The target is a bacterial phasin domain-containing protein, and the sequence used here may be just one domain of it. Its binding site is a helical surface rich in charged and polar side chains. The binder is an antibody Fv, numbered sequentially along each chain.

Target sequence: MYTEFFKTFSDQTEKNFEPYIKFNKLVTKNVEVLTELQLNAIRTYSDLGLAQMKAASEIKDVTSLTSFNSQQLGVLNKLSQQMMDDSKKLQNIAKEFKDDVEKLASENLKTVTPA

Starting design: VH: EVQLQQSGPELVKPGASVKMSCKASGYSFNLYEMHWVKQKPGQGLEWIGYIYPGDDNTKYNEKFKGKATLTSDKSSSTAYMELSSLTSEDSAVYYCARGQTLRYWGQGTLVTVSA VL: DIVMTQSPATLSVTPGDRVSLSCRASQSVLSFLHWYRQKSHESPRLLIKYISELVSGIPSRFSGSGSGSDFTLSINSVEPEDVGVYYCQNTFDLPYTFGSGTKLEIK

In silico complex, binder last:
């Protein structure tokens, strides 16, 4: 008697929390991807900036100035490519999150409202 | 756990095409680059290109433009590479690997081009 | 294309030796240099990213150093399991070229 009641209560509680658990897992997945993107971006932009600052501090003749200018062009190209790629990835992360939330909401409506 | 499972070995005739697959699991397929790498028997690694499944954007090594075509299927979390107009120079093991740095690799697909 | 040149082509060592593997780029790749190891009949494995950042799960006997166009992978005390071919890779500019490889073997 008590065992059957507790099992029924526990089962109903799990059904009520399942959409919340799925949402938390979805949020966690997206935070992990976003965090990785942000950390990679910080590394890349910092490394590019520090490389140019170091190269500038080593200018002492025409040869080192020419090397600095050549490296600066490569850095600008890499920075531009990285910013474009990061922007596209960020847009896709937001889109995937939005689509996944909408899918979860649609599934929860079917689960909650059946006749 | 991240896993990349590639399709089995292919024995094909010169002039034909082959399409191989790389099925991803354990991560958000649409949110990471999928790179492809060629390795001829007993030789080093050669970067082919990547696809970003989120928007199907591709980048190719110029050497492989016209030879390799990268596609993906978001619903099956599978990346594909098709090699066209096969010659003996295309006989190699082909790896898929998840970018940006190639942290996770598939087991490789052996392609043998023989008359 | 940025050419990545590795030397020596083959390195035979005794367990416990300290070894250094060289990678040179035909032009500066700044910090966008990564190291892989490929054991016989296996896929490559990422060891070090961005010159010196040791990947999780890789033993601390591995280290990386260098800058710009001249890079070194060091193994402080070689173990028998370190046998394989080591590759460097440029990711500064397309195509993301690999080096020619250094084969590490035990005497």
């Amino acid at each position: 008697m008590y065992t059957e009641f507790f099992k029924t209560f526990s089962d109903q509680t799990e059904k009520n929390f399942e959409p919340y658990i799925k949402f938390n897992k979805l949020v966690t997945k997206n935070v992990e991807v976003l965090t990785e993107l942000q950390l990679n971006a910080i590394r890349t932009y910092s490394d590019l900036g520090l490389a140019q600052m170091k190269a500038a501090s080593e200018i002492k003749d025409v040869t080192s100035l020419t090397s600095f200018n050549s490296q600066q062009l490569g850095v600008l190209n890499k920075l531009s490519q990285q910013m474009m790629d990061d922007s596209k990835k960020l847009q896709n992360i937001a889109k995937e999150f939005k689509d996944d939330v909408e899918k979860l909401a649609s599934e929860n409506l079917k689960t909650v409202t059946p006749a | 756990e991240v896993q990349l499972q590639q399709s089995g070995p292919e024995l094909v005739k010169p002039g034909a095409s082959v399409k191989m697959s790389c099925k991803a699991s354990g991560y958000s397929f649409n949110l990471y680059e999928m790179h492809w790498v060629k390795q001829k028997p007993g030789q080093g690694l050669e970067w082919i290109g990547y696809i970003y499944p989120g928007d199907d954007n591709t980048k190719y090594n110029e050497k492989f433009k016209g030879k390799a075509t990268l596609t993906s299927d978001k619903s099956s979390s599978t990346a594909y590479m098709e090699l066209s107009s096969l010659t003996s120079e295309d006989s190699a093991v082909y790896y898929c690997a998840r970018g940006q740095t190639l942290r996770y690799w598939g087991q490789g697909t052996l392609v043998t081009v023989s008359a | 294309d940025i050419v990545m040149t590795q030397s020596p082509a083959t390195l035979s060592v005794t367990p416990g030796d300290r070894v250094s593997l060289s990678c040179r780029a035909s032009q500066s790749v700044l910090s966008f240099l990564h190291w892989y190891r490929q054991k016989s009949h296996e896929s490559p494995r990422l060891l070090i990213k961005y010159i010196s950042e040791l990947v999780s799960g890789i033993p601390s006997r591995f280290s990386g150093s260098g800058s710009g166009s001249d890079f070194t992978l060091s193994i402080n005390s070689v173990e028998p399991e370190d046998v394989g071919v080591y590759y460097c890779q440029n990711t500064f500019d397309l195509p993301y070229t690999f080096g020619s490889g250094t084969k590490l073997e035990i005497k």

At the start, the heavy chain meets target Lys29, Val33, Glu36 and the stretch from Lys89 to Glu96, while the light chain covers the region from target Arg43 to Ala51, plus Gly74 and Lys78. All structures and binding changes here are computed predictions, not measurements. Each variant is built on the incumbent, the best design up to that point, and compared with it.

## Variant 1: heavy Y50L + light F92L

The heavy Y50L + light F92L variant is predicted to perform on par with the starting design, which remains the incumbent. Heavy Tyr50 in CDR-H2 only grazes target Asp85, and leucine makes no lasting contact. In CDR-L3, light Phe92 lies against target Gly74 and Lys78. Leucine gives up Gly74 but stays on Lys78 and adds a backbone hydrogen bond to it, while light Leu30 loses target Ala51. These gains and losses may cancel.

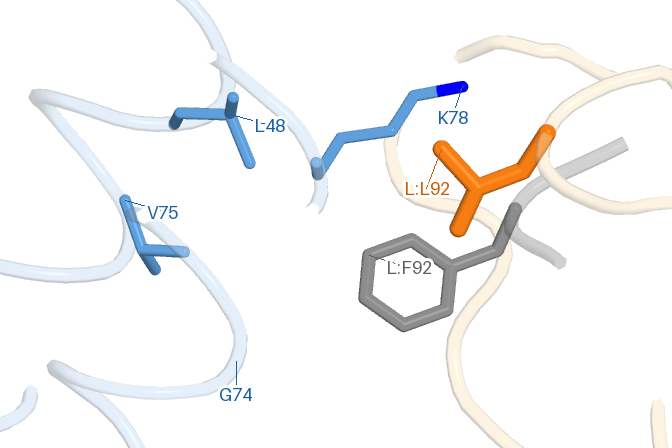
Light F92L near target Leu48, Gly74, Val75 and Lys78, with the old side chain gray, the new one orange and target residues blue. Throughout, dashed lines are the polar contacts of just the one model drawn; the text follows the consensus of the predictions, so the two can differ.

## Variant 2: heavy Y50F + Y52H

Swapped into the incumbent, heavy Y50F + Y52H impairs predicted binding and is dropped. Heavy Tyr52 in CDR-H2 rests against target Lys89 and Asn92 and hydrogen-bonds to the latter, whereas the smaller histidine keeps only Lys89. Heavy Phe50 has no stable contact. CDR-H1 loosens too, with heavy Leu31, Tyr32 and Glu33 losing their packing against target Glu96, Val33 and Lys89, respectively. Position 52 is the likelier cause, though the pair does not isolate it.

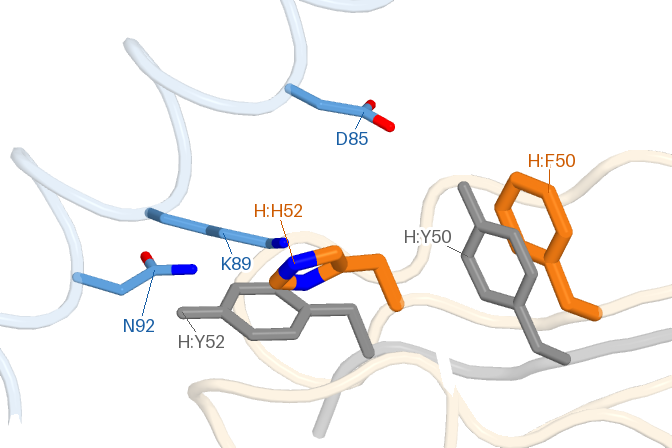
Heavy Y52H and Y50F with target Asp85, Lys89 and Asn92.

## Variant 3: heavy R103Q + light T91S

Applied to the incumbent, heavy R103Q + light T91S is binding-neutral in the model and is not kept. Heavy position 103 in CDR-H3 has no consistent target contact as arginine or glutamine. Light Thr91 in CDR-L3 hydrogen-bonds to target Lys78 through its backbone, which serine does equally well.

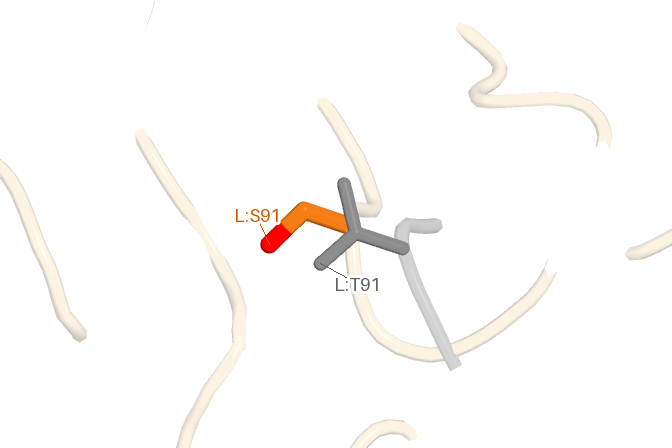
Light T91S, with no target residue near enough to be drawn.

## Variant 4: heavy S28L

The heavy S28L variant is predicted to bind more tightly and becomes the incumbent. Heavy Ser28 in CDR-H1 touches target Lys29, and leucine extends the contact to target Asn30. Lysine has a long hydrocarbon stem beneath its charge, so a larger nonpolar side chain plausibly buries more surface here.

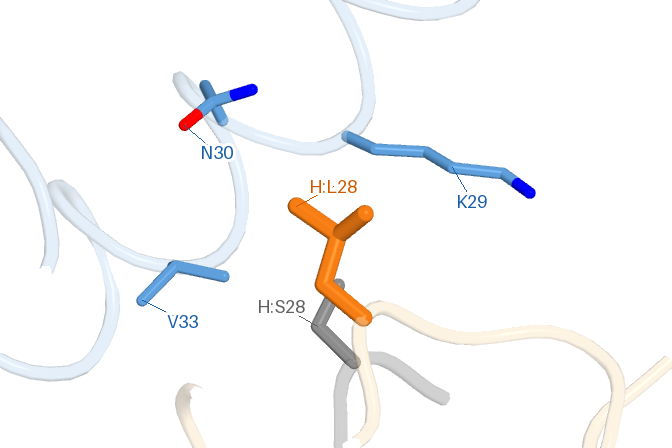
Heavy S28L with target Lys29, Asn30 and Val33.

## Variant 5: light Y50H

For light Y50H, the predicted call is no difference, and tyrosine stays. Light Tyr50 in CDR-L2 lies against target Arg43, and histidine does the same. Either flat ring appears to be an adequate partner for the arginine.

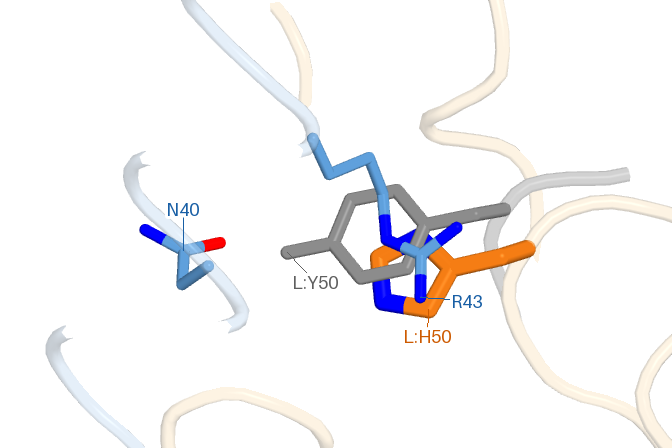
Light Y50H with target Asn40 and Arg43.

## Variant 6: heavy N57S + light D93N

For heavy N57S + light D93N, the computed strength of binding grows, and both mutations enter the incumbent. Heavy Asn57 in CDR-H2 has no lasting contact, but the shorter serine hydrogen-bonds to target Lys88. Nearby, heavy Asp55 gains a salt bridge to that lysine and heavy Lys59 a hydrogen bond to target Gln81. Light position 93 in CDR-L3 makes no regular contact before or after. The new polar network is a plausible explanation, but removing the light-chain charge may also contribute.

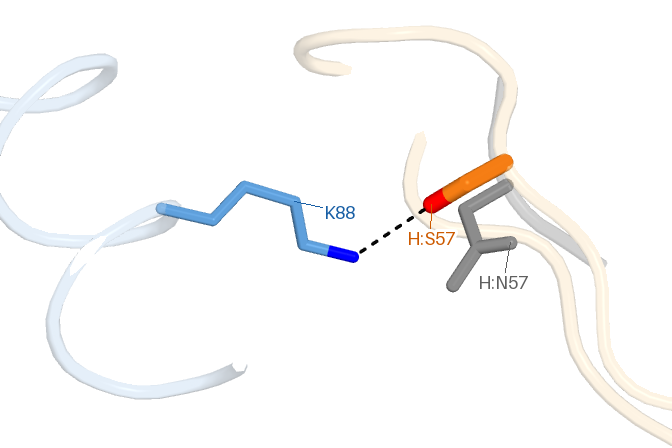
Heavy N57S with target Lys88.

## Variant 7: light S31K + E53S

The light S31K + E53S variant is predicted to perform on par with the incumbent and is set aside. In CDR-L1, light Lys31 replaces serine's hydrogen bond to target Asp47 with a salt bridge. In CDR-L2 the reverse happens, as light Glu53's salt bridge to target Arg43 becomes a serine hydrogen bond. The exchanges may offset each other. Heavy Glu33 also comes close to the like-charged target Asp85.

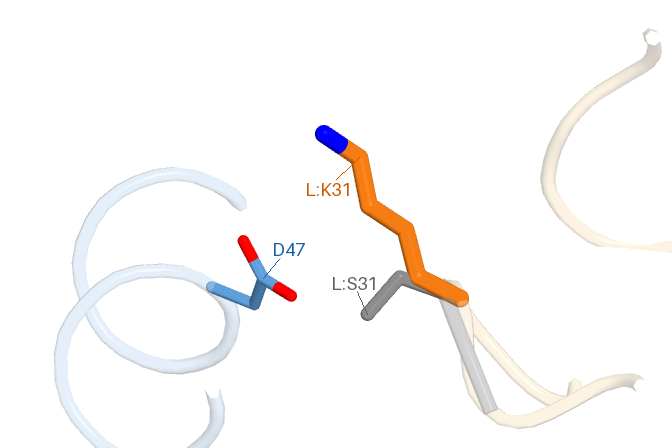
Light S31K with target Asp47.

## Variant 8: light F32H

Swapped into the incumbent, light F32H leaves predicted binding about the same and is not adopted. Light Phe32 in CDR-L1 nestles against target Thr44, Leu48 and Lys78, while histidine only brushes target Asn40, Thr44 and Asp47. Hydrogen bonds from light Thr91 to target Lys78 and heavy Lys59 to target Gln81 disappear. Light Leu30 shifts from target Ala51 onto Asp47 and Leu48, which may partly compensate, but the contacts do not fully explain the tolerance.

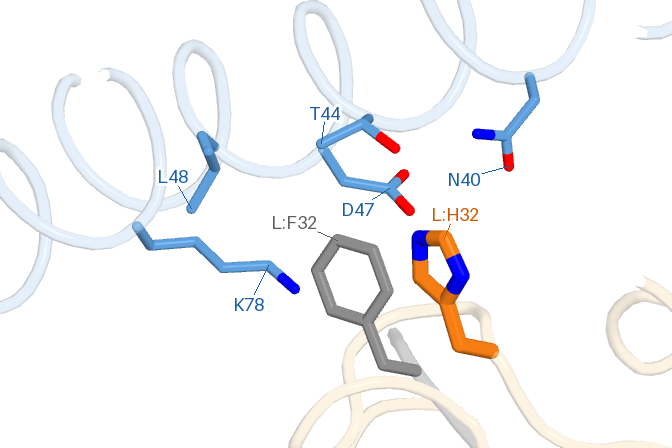
Light F32H with target Asn40, Thr44, Asp47, Leu48 and Lys78.

## Variant 9: heavy G54A + light L94F

Applied to the incumbent, heavy G54A + light L94F favors binding in the model, and both mutations are carried forward. Heavy Gly54 in CDR-H2 scarcely reaches target Asn92, whereas alanine's methyl group sits against it. In CDR-L3, light Leu94 has no stable contact, but the larger phenylalanine reaches target Gln81. Heavy Asp55 gains a hydrogen bond to target Asn92, while heavy Lys59 loses its bond to Gln81. Both mutations seem to fill gaps, and their contributions cannot be separated.

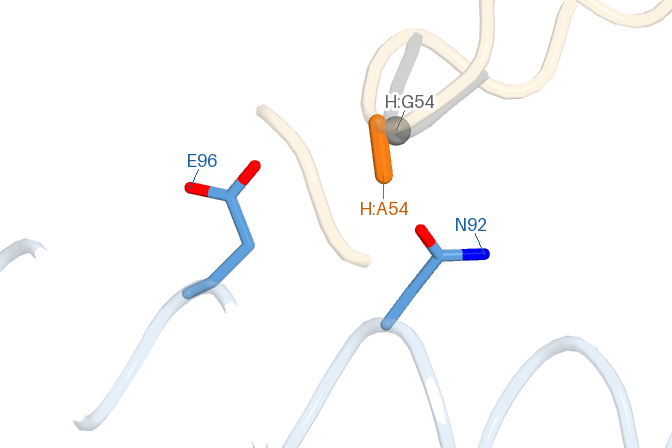
Heavy G54A with target Asn92 and Glu96.

## Variant 10: heavy Y52F + light F92L

The heavy Y52F + light F92L variant is expected to bind less tightly than the incumbent and is dropped. Heavy Phe52 preserves the packing against target Lys89 and Asn92, and in this incumbent the tyrosine no longer shows a hydrogen bond to lose. Light Leu92 still touches target Lys78 but lacks phenylalanine's Gly74 contact and its current backbone bond to Lys78. The visible losses are thus on the light chain, yet F92L was tolerated in variant 1, in a different background. Either mutation could be responsible.

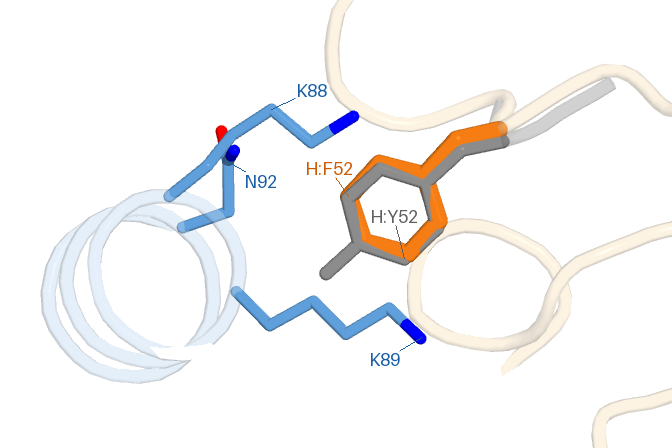
Heavy Y52F with target Lys88, Lys89 and Asn92.

## Variant 11: heavy Y52D + light S28V

For heavy Y52D + light S28V, the predicted call is far worse, and the incumbent stands. Heavy Asp52 abandons tyrosine's contacts with target Lys89 and Asn92 and only skims target Lys88. Heavy Leu28 loses target Asn30, heavy Glu33 its packing against Lys89, and heavy Asp55 its bond to Asn92. Light position 28 in CDR-L1 stays marginal to target Gln71 as serine or valine. The damage probably comes from position 52, where a negative charge seems no substitute for a broad ring, even beside lysines.

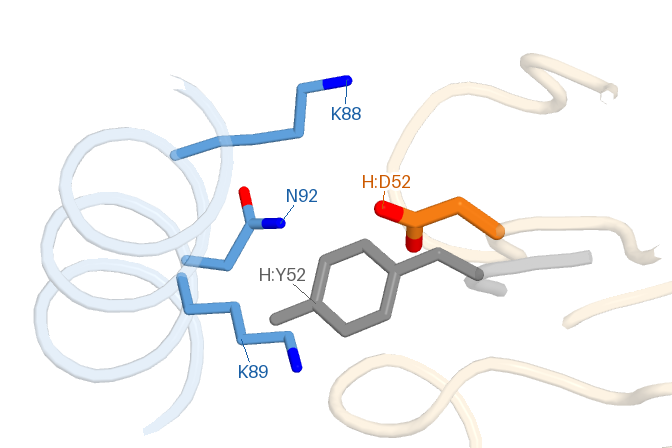
Heavy Y52D with target Lys88, Lys89 and Asn92.

## Variant 12: heavy D55E

For heavy D55E, the computed strength of binding holds level, and aspartate stays. Heavy Asp55 in CDR-H2 links to target Lys88 by a salt bridge and to Asn92 by a hydrogen bond. The longer glutamate loses the bridge but keeps the bond and leans against Asn92. Heavy Arg98 gains a salt bridge to target Glu36, perhaps balancing the loss.

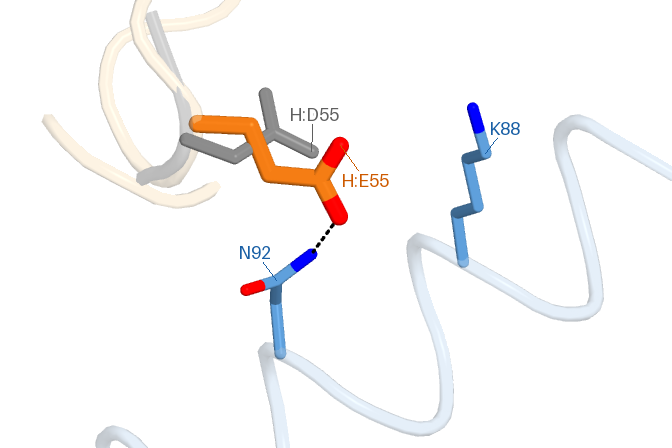
Heavy D55E with target Lys88 and Asn92.

## Variant 13: heavy L28S + N30H

The heavy L28S + N30H variant is predicted to perform worse than the incumbent and is discarded. In CDR-H1, heavy Ser28 only grazes target Lys29 and Val33, where leucine lies against target Lys29 and Asn30. Heavy His30 retains asparagine's hydrogen bond and packing with target Glu96. Together with variant 4, this points to the loss of leucine as the likely cause.

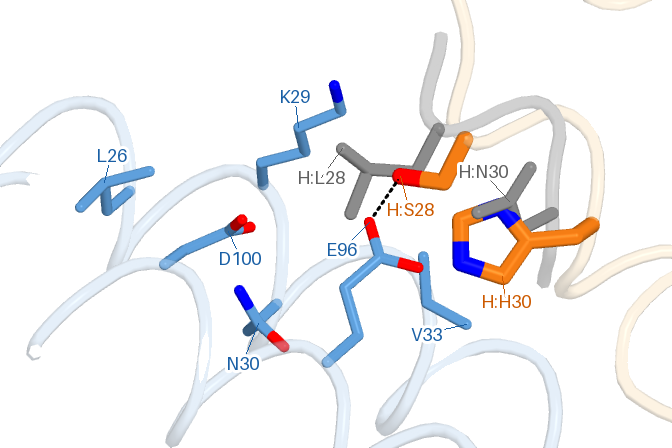
Heavy L28S and N30H with target Leu26, Lys29, Asn30, Val33, Glu96 and Asp100.

## Variant 14: heavy S57K + light S31G

Swapped into the incumbent, heavy S57K + light S31G impairs predicted binding and is not kept. Heavy Lys57 trades serine's hydrogen bond to target Lys88 for a salt bridge with target Asp85. Light Gly31, lacking a hydroxyl, loses serine's bond to target Asp47, and heavy Tyr32 loses its bond to target Glu36. The new bridge apparently fails to repay these losses, though neither mutation is tested alone.

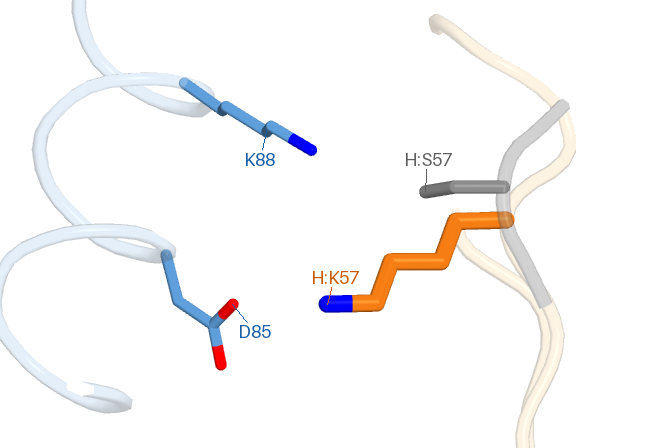
Heavy S57K with target Asp85 and Lys88.

## Variant 15: heavy Y52L

Applied to the incumbent, heavy Y52L disfavors binding in the model, so tyrosine stays. Leucine keeps target Lys89 but leaves Asn92 for Asp85 and Lys88. Heavy Asn30 moves from target Glu96 to Asn92, losing its hydrogen bond, and heavy Leu28 loses target Asn30. New contacts from heavy Leu31 to target Lys89 and heavy Tyr50 to target Gln81 seem insufficient to compensate. This lone mutation suggests that the tyrosine helps seat the neighboring CDR-H1 loop.

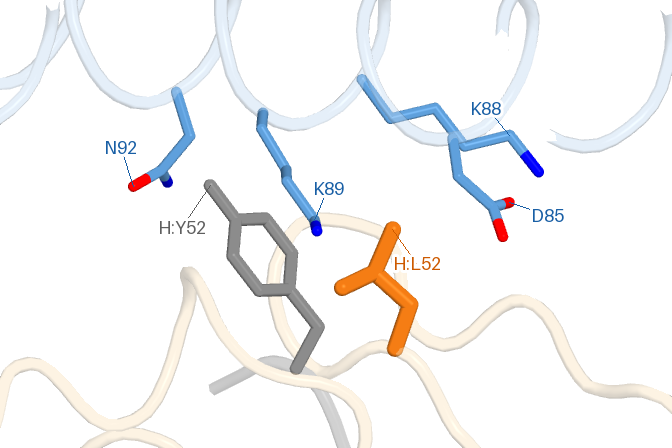
Heavy Y52L with target Asp85, Lys88, Lys89 and Asn92.

## The resulting design

The best design overall is variant 9, carrying heavy S28L + G54A + N57S and light D93N + L94F. It is predicted to bind far better than the starting design, with a confidently modelled interface.

Final design: VH: EVQLQQSGPELVKPGASVKMSCKASGYLFNLYEMHWVKQKPGQGLEWIGYIYPADDSTKYNEKFKGKATLTSDKSSSTAYMELSSLTSEDSAVYYCARGQTLRYWGQGTLVTVSA VL: DIVMTQSPATLSVTPGDRVSLSCRASQSVLSFLHWYRQKSHESPRLLIKYISELVSGIPSRFSGSGSGSDFTLSINSVEPEDVGVYYCQNTFNFPYTFGSGTKLEIK

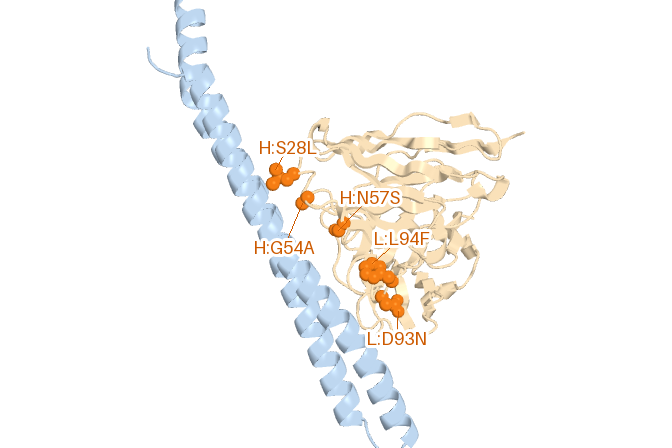
The final complex, with the target pale blue, the binder pale orange and side chains that differ from the start as orange spheres.

## What this target wants

On the heavy chain, the predictions favor tyrosine at 52 against target Lys89 and Asn92, and leucine rather than serine at 28 against target Lys29 and Asn30. Heavy Leu31 supplies nonpolar packing, while heavy Asn30, Tyr32 and Glu33 offer polar partners to target Glu96, Glu36 and Lys89, respectively. Around target Lys88 and Asn92, the favored arrangement is heavy Ala54, an acid at heavy 55 and a small hydroxyl side chain at heavy 57. Ala54 and Ser57 each arrived with a light-chain mutation, so their credit is shared.

On the light chain, the favored design places phenylalanines at 92 and 94 against target Lys78 and Gln81, a hydrogen-bond donor at 31 for target Asp47, and a ring at 50 with a polar partner at 53 for target Arg43. Light 32 and 50 tolerate histidine, and the backbone bond from light 91 survives a change to serine.

The predictions argue most clearly against replacing heavy Tyr52: every variant that does so fares worse, especially the one with aspartate, although only leucine is tested alone. They also disfavor shrinking heavy Leu28 back to serine or combining heavy Lys57 with light Gly31, and they show no gain from new salt bridges that come at the cost of existing polar contacts.